Designing a minibinder for the DNA polymerase III chi subunit

The target is the DNA polymerase III chi subunit from Oceanospirillaceae.

Target sequence: MSRADYYILADADPDSRELFLCRLCEKILGLGLNIYIHMPSESDAERLDQRLWAFRPDAFVPHVILGDKPSAPIEIGHGEQRPEHREVFINLALSLPEDAFEFQRIVEIVVQDADVLEATRQNYQRCRDRGVELHRTDMR

Starting binder sequence: SMTPGEIEAEIARIKAEQAPLKEGLLLPALALVFDKTLGPEERAETKRQYGEIHAEYVPLVDRLEEVEAMR

Predicted starting complex, target first:
Amino acid sequence: MSRADYYILADADPDSRELFLCRLCEKILGLGLNIYIHMPSESDAERLDQRLWAFRPDAFVPHVILGDKPSAPIEIGHGEQRPEHREVFINLALSLPEDAFEFQRIVEIVVQDADVLEATRQNYQRCRDRGVELHRTDMR
Amino acid sequence: SMTPGEIEAEIARIKAEQAPLKEGLLLPALALVFDKTLGPEERAETKRQYGEIHAEYVPLVDRLEEVEAMR
Repeated sequence: MSRADYYILADADPDSRELFLCRLCEKILGLGLNIYIHMPSESDAERLDQRLWAFRPDAFVPHVILGDKPSAPIEIGHGEQRPEHREVFINLALSLPEDAFEFQRIVEIVVQDADVLEATRQNYQRCRDRGVELHRTDMR
Repeated sequence: SMTPGEIEAEIARIKAEQAPLKEGLLLPALALVFDKTLGPEERAETKRQYGEIHAEYVPLVDRLEEVEAMR
């Protein structure tokens, strides 16, 4: 049975979301789990790939674009390609892809942006309808 | 002030400078996570290499964001 974690941030801006993403990735890697980060587009994935090393002075987030060699414990993608593992799916697109439910853990990082909030409500309901174990962390 | 053409040229230059640094970050990072054969001295040197390249990479990300904001 999948688990979904919803982290609700106080801010609306993308920089706060990306900083939290970096910290969360470091925590999850410390647990020994592999991460797939799902972006809305190729250009968004490329931008994150470039910036993820630099969100903090001491950031340690070994990552690649999904499909690049060598592979890394953090893989960034978009579209329909997925990693071989089914451990952690971090969704940064609006809609949660249907195949995210194949992963052991789903993560959404919720900022106070109207489009994100609306999409999150719909994604959360889909998780509930499928019997996914839901966890909320309100950080407002 | 920069023209649009100068902005795009500077973006391309920064990305070209970043590319080998990004590659240089990945291999030491993967070794630190996965390579069980590293002894303590090798691990310390790998960590130093990572930190050195990371310190060079971070300002380029900041500069890139600054130039992209000029668009």

Every structure and binding change described here is a computational prediction, not an experimental observation.

The first mutant, with leucine in place of Ile14 in the binder's first helix, is predicted to bind better. Neither side chain has a lasting contact with the target, so the effect is presumably indirect. The binder shifts, and its Leu27 meets the target's Trp53 as its Leu25 and Ala29 leave that ring. This mutant becomes the incumbent, the design on which further mutations are made.

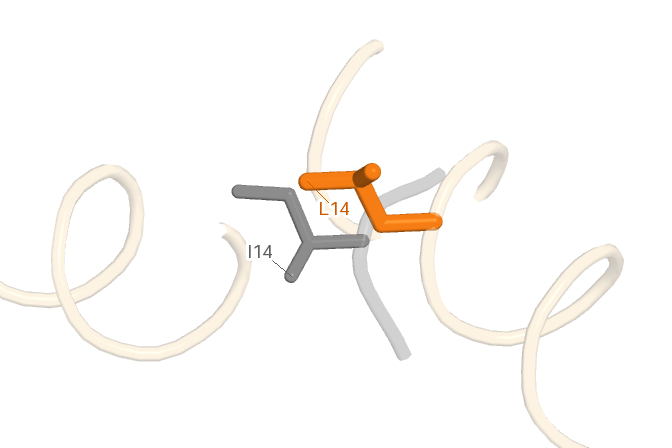
Leucine (orange) in place of the binder's Ile14 (gray), with target residues, otherwise blue, too distant to be drawn. The close-ups each come from a single predicted structure, whose polar contacts are dashed; the text follows the consensus of the predictions, so the two can differ.

Isoleucine in place of Val61 and proline in place of Asp62, both in the second helix, are predicted to destabilize the complex. Isoleucine keeps valine's contacts with the target's Gln50 and Ala54, but the binder's Leu64 and Glu68 let go of Gln50. Proline, which cannot donate a backbone hydrogen bond, may distort the helix.

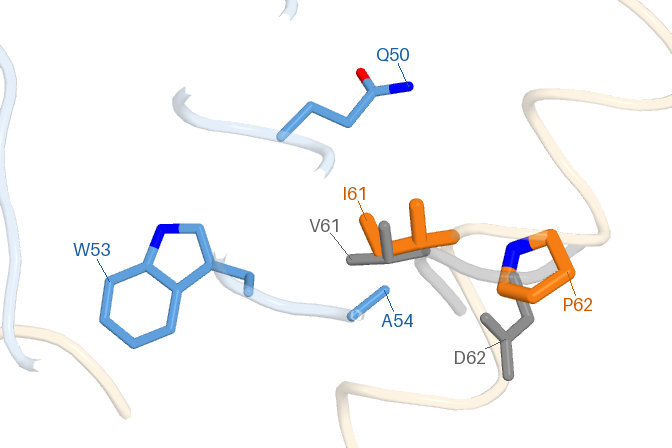
Isoleucine and proline in place of Val61 and Asp62, with the target's Gln50, Trp53 and Ala54.

Tryptophan in place of both Val33 and Val58, one in each helix, gives a far poorer predicted binder. In the incumbent, Val33 grazes the target's Phe60, while Val58 rests against the target's Ala54 and Pro57. The mutant cannot be placed reliably, so crowding by the large rings is only a guess.

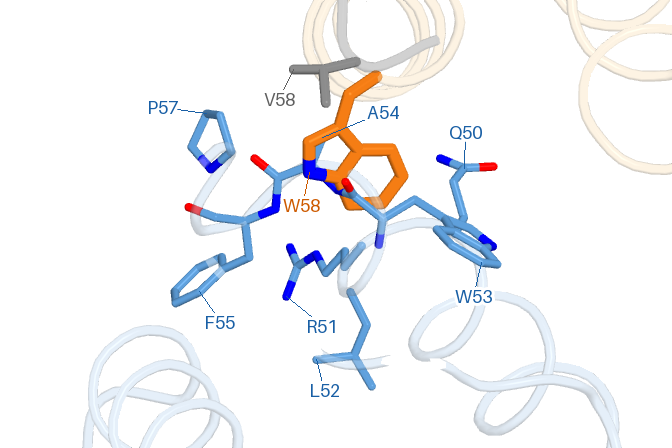
Tryptophan in place of Val58, overlaid on the incumbent's pose, with target residues including Trp53, Ala54 and Pro57.

With tryptophan in place of Tyr50 and isoleucine in place of Val58, both in the second helix, the design is predicted to bind better. The larger ring keeps the target's Trp53 and Phe60 and also lies against its Asp58 and Ala59. Isoleucine holds the target's Ala54 but loses Pro57. The pose shifts too, and neither mutation can be credited alone. Both pass into the incumbent.

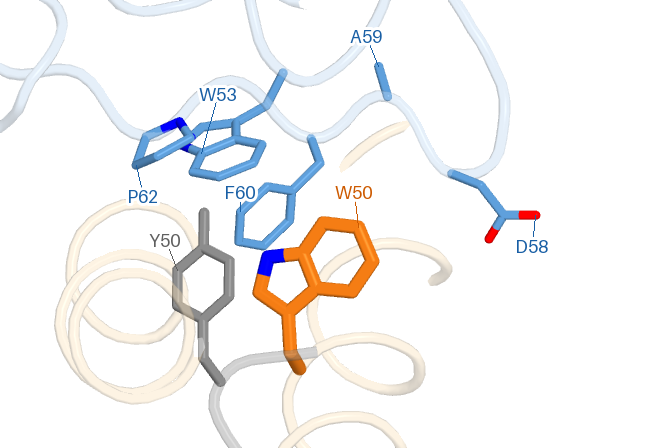
Tryptophan in place of Tyr50, with the target's Trp53, Asp58, Ala59 and Phe60.

Valine in place of Phe34, in the first helix, and tyrosine back in place of Trp50 are predicted to stabilize the complex. Valine only brushes the target's Pro73, where phenylalanine made fuller contact. Tyrosine keeps the target's Trp53 and Phe60 and hydrogen bonds to its Ala59 backbone, while the binder's Leu26 and Leu30 settle onto the target's Pro62. The bond or the repacking could explain the gain, and both mutations are kept.

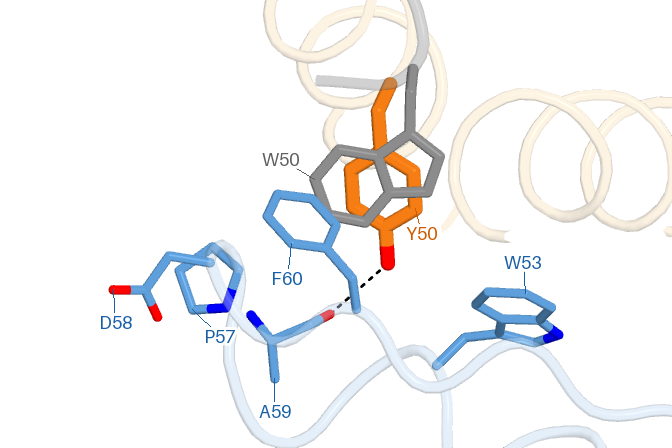
Tyrosine in place of Trp50, with the target's Trp53, Ala59 and Phe60.

Tyrosine in place of Ile58 makes a much poorer predicted binder. Isoleucine sits against the target's Ala54, and no dependable pose emerges for the mutant. An aromatic ring may be too big for this spot, which would also fit the earlier tryptophan result.

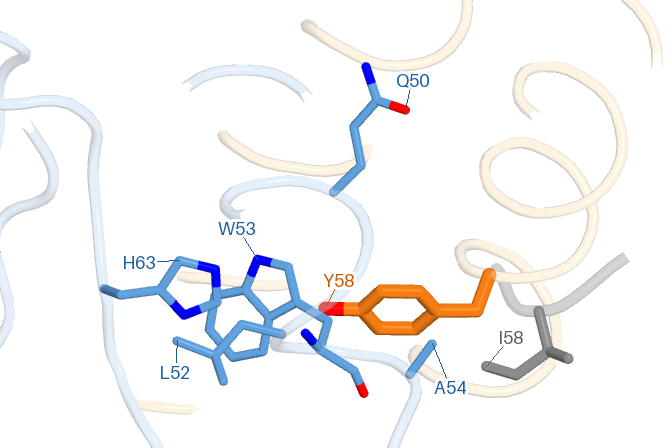
Tyrosine in place of Ile58, overlaid on the incumbent's pose, with target residues including Gln50, Trp53 and Ala54.

A mutant with valine in place of Leu26, in the first helix, and glycine in place of Ile58 is predicted to bind far worse. Leucine spans the target's Trp53, Pro62, Val64 and Pro70, whereas valine reaches only Trp53. Glycine hardly meets the target's Ala54, and the binder shifts. Lost hydrophobic packing at either site is a likely cause.

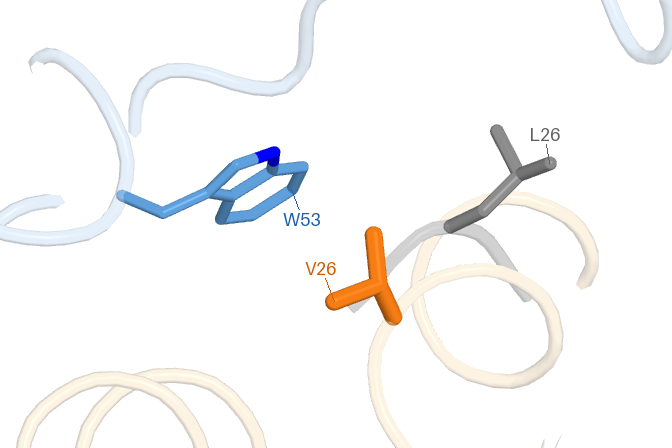
Valine in place of Leu26 beside the target's Trp53, with the incumbent overlaid on the new pose.

Phenylalanine in place of both Leu25 and Leu32, in the first helix, is predicted to destabilize the complex severely. The rings keep the leucines' respective target partners, Trp53 and Phe60. However, the binder's Leu26 and Ala29 lose the target's Pro62, and the binder's Tyr57 loses a hydrogen bond, suggesting that the added bulk unsettles neighboring contacts.

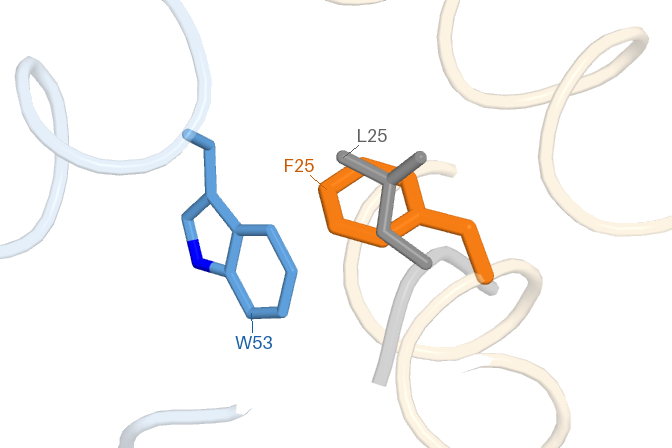
Phenylalanine in place of Leu25, with the target's Trp53.

With tryptophan in place of Lys47, in the second helix, the design is predicted to bind much worse. Lysine leans on the target's Phe60, and tryptophan keeps that contact while adding the target's Asp58. The contacts do not explain the result, though losing a positive charge near an aspartate might matter.

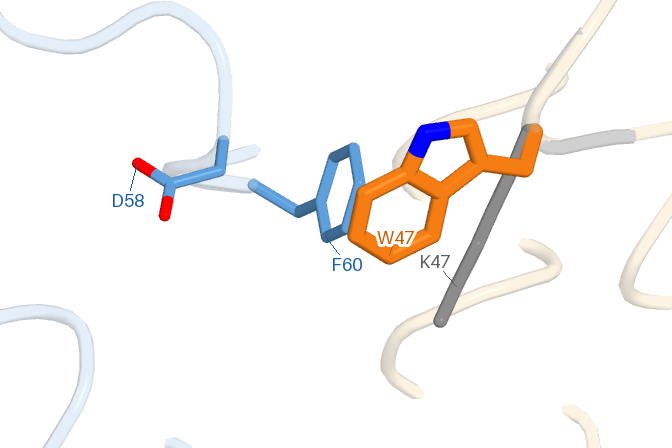
Tryptophan in place of Lys47, with the target's Asp58 and Phe60.

Tyrosine in place of both Leu26 and Glu65 yields a far poorer predicted binder. At position 26, it trades the target's Pro62 for Ala72 and a hydrogen bond to the Ser71 backbone. At position 65, late in the second helix, the neutral ring cannot keep glutamate's salt bridge to the target's Arg51. Either loss could be responsible.

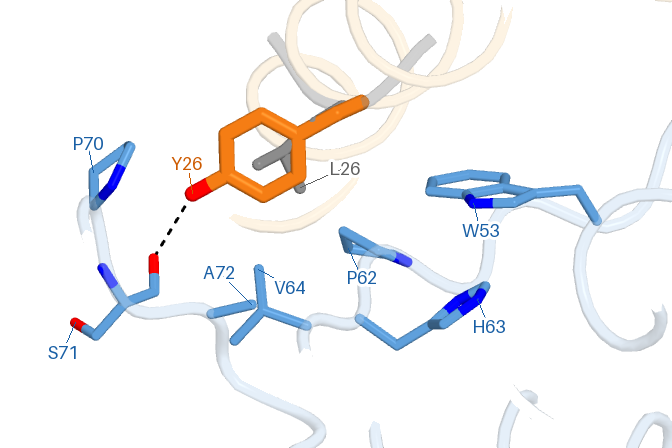
Tyrosine in place of Leu26, with target residues including Trp53, Pro62, Ser71 and Ala72.

Methionine in place of Leu30 in the first helix, together with leucine in place of His54 in the second, is predicted to destabilize the complex. Methionine gains the target's Trp53 and Phe60 but gives up Pro73. Leucine touches the target's Trp53 but lacks histidine's hydrogen bond to that residue's backbone and its contact with the target's Pro57. The binder also shifts, pulling its Leu26 off the target's Pro62 and Val64, which may contribute.

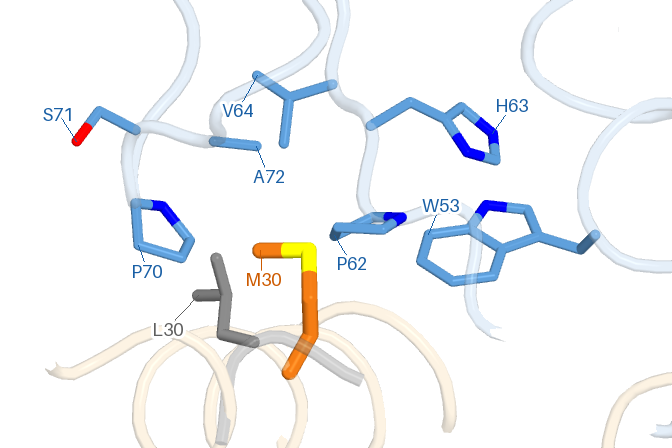
Methionine in place of Leu30, with target residues including Trp53, Pro62 and Ala72.

The mutant carrying glutamine in place of His54 and glutamate in place of Asp62 is predicted to bind far worse. Glutamine preserves the hydrogen bond to the target's Trp53 backbone but loses its Pro57, and neither acidic side chain steadily engages the target. These small differences do not account for so large a drop.

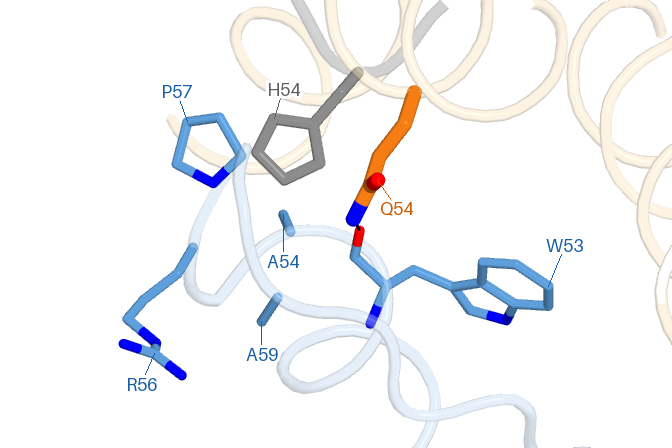
Glutamine in place of His54, with target residues including Trp53 and Pro57.

Methionine in place of Gln18, in the first helix, and lysine in place of His54 leave predicted binding about the same. Methionine lies against the target's Gln50 as glutamine did. Lysine hydrogen bonds to the target's backbone at Arg56 and Ala59 as well as Trp53, yet the pair brings no net benefit, and the incumbent stays.

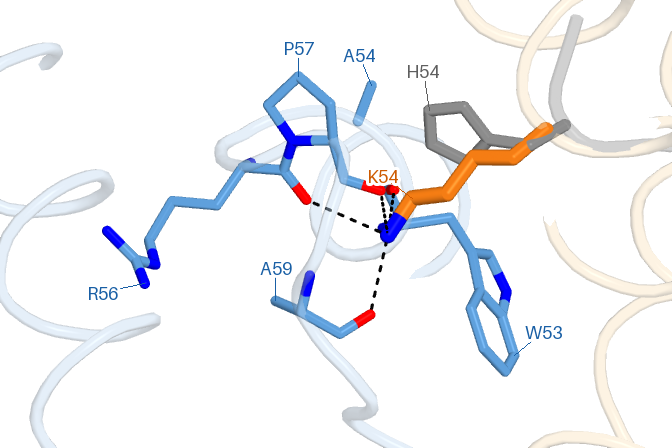
Lysine in place of His54, with the target's Trp53, Arg56, Pro57 and Ala59.

Leucine in place of Lys15 and histidine in place of Tyr57, one in each helix, are predicted to destabilize the complex greatly. Position 15 only skims the target with either side chain. Histidine still touches the target's Trp53 but lacks tyrosine's hydrogen bond to the target's Gln50 backbone. Its shorter reach is a plausible cause, though it is not tested alone.

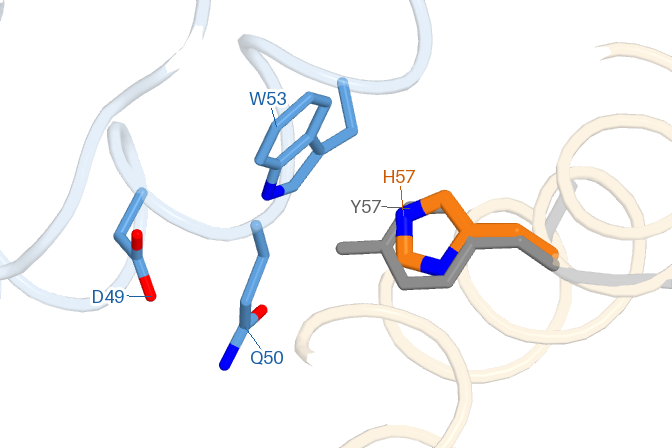
Histidine in place of Tyr57, with the target's Asp49, Gln50 and Trp53.

With valine in place of both Leu30 and His54, predicted binding is essentially unchanged. Val30 keeps the target's Pro62 but loses Ala72 and Pro73, and Val54 gives up the hydrogen bond to the target's Trp53, so that bond appears dispensable here. New contacts from the binder's Tyr57, Ile58 and Val61 may compensate. Neither mutation is kept.

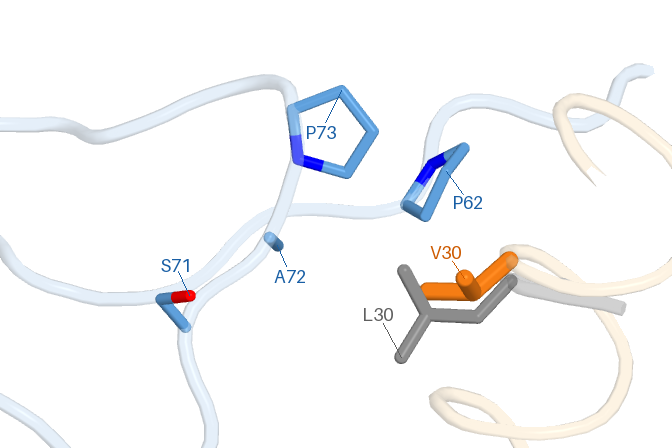
Valine in place of Leu30, with the target's Pro62, Ser71, Ala72 and Pro73.

Tyrosine in place of Leu26 and valine in place of Tyr50 make a much poorer predicted binder. Tyr26 again bonds to the target's Ser71 backbone, but loses Trp53 and Pro62. Val50 retains only the target's Phe60, giving up Trp53 and the bond to Ala59. Withdrawing both side chains from the target's tryptophan probably costs more than the new bond returns.

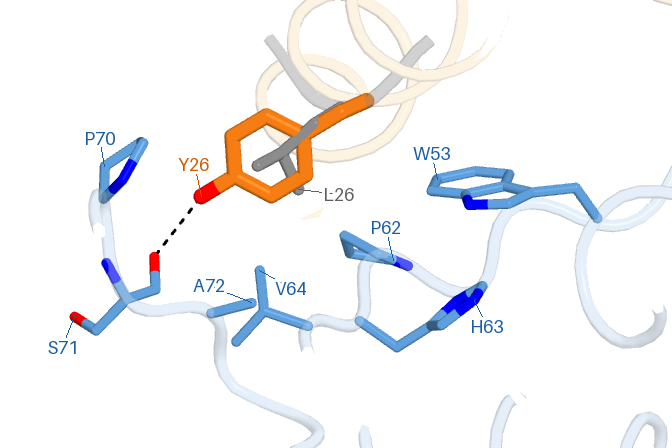
Tyrosine in place of Leu26, with target residues including Trp53, Val64, Pro70 and Ser71.

Leucine in place of Ala29, in the first helix, is predicted to destabilize the complex sharply. Alanine's methyl group nestles against the target's Trp53 and Pro62, while leucine finds no steady partner. The binder moves, and its Leu25 and Leu26 lose contacts too, suggesting that there is room here only for a small side chain.

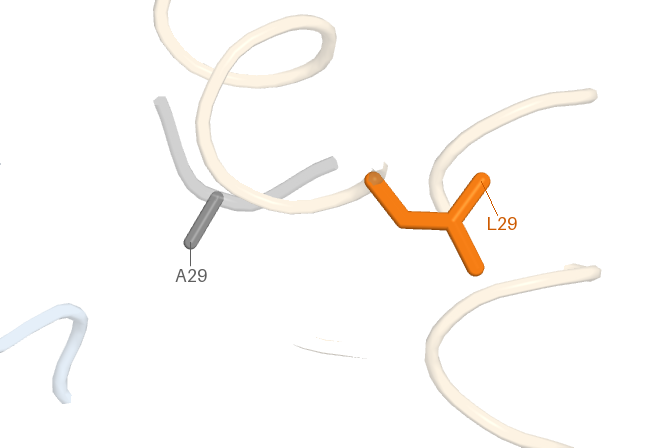
Leucine in place of Ala29, with the incumbent overlaid on the new pose and no target residue near enough to draw.

Glutamine in place of Leu27, also in the first helix, makes little difference to predicted binding. In the current incumbent this leucine has no lasting target contact, and glutamine merely grazes the target's Pro70. The position seems peripheral, and the incumbent stands.

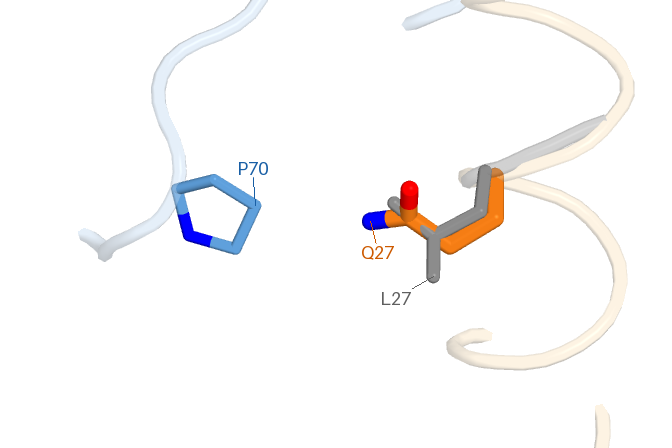
Glutamine in place of Leu27, with the target's Pro70.

The mutant with only phenylalanine in place of Leu25 is predicted to bind far worse. The ring loses leucine's contact with the target's Trp53, and the binder's Leu26 and Ala29 again come away from the target's Pro62. This mutation could therefore explain the earlier double phenylalanine result by itself, leaving the effect at binder position 32 unknown.

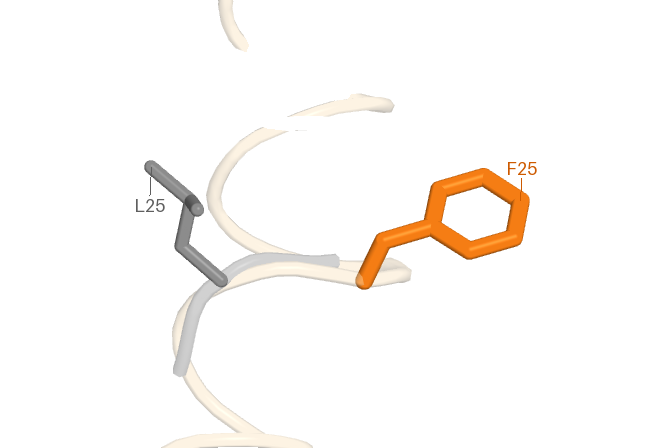
Phenylalanine in place of Leu25, with the incumbent overlaid on the new pose and no target residue near enough to draw.

The best design overall is the fifth mutant, a far better predicted binder than the start. It carries leucine in place of Ile14, valine in place of Phe34 and isoleucine in place of Val58.

Final binder sequence: SMTPGEIEAEIARLKAEQAPLKEGLLLPALALVVDKTLGPEERAETKRQYGEIHAEYIPLVDRLEEVEAMR

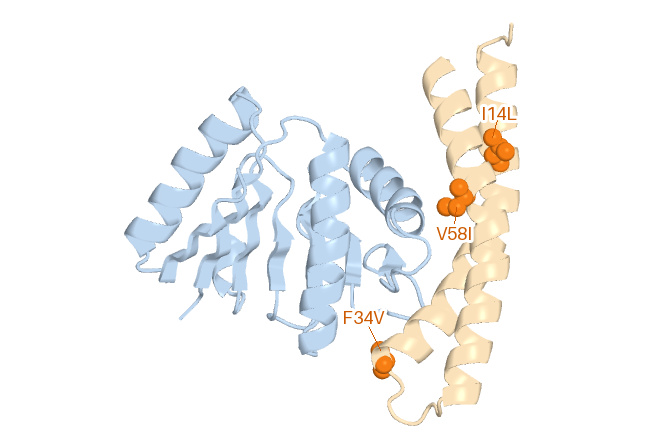
The final complex, with the target pale blue, the binder pale orange and side chains that differ from the start as orange spheres.

The predictions favor a binder that fits closely around the target's hydrophobic Trp53, Phe60 and Pro62. On the binder's first helix, that means leucines at 25 and 26 and a small alanine at 29, supported by aliphatic side chains at 30, 32 and 33. On the second, they favor tyrosines at 50 and 57, which both touch the target's Trp53 and hydrogen bond to its backbone, along with lysine at 47 and a medium, branched side chain at 58. The best design also keeps salt bridges from its Lys22 and Glu65 to the target's Asp49 and Arg51. Binder position 27 tolerates glutamine, while 30 and 54 accept change only in some combinations.

The clearest things to avoid are bulkier side chains at binder positions 25, 29, 47 and 58, each predicted to weaken binding greatly on its own. Paired mutations also argue, less directly, against replacing the binder's Leu26, shortening either of those tyrosines, or putting proline or glycine into the second helix.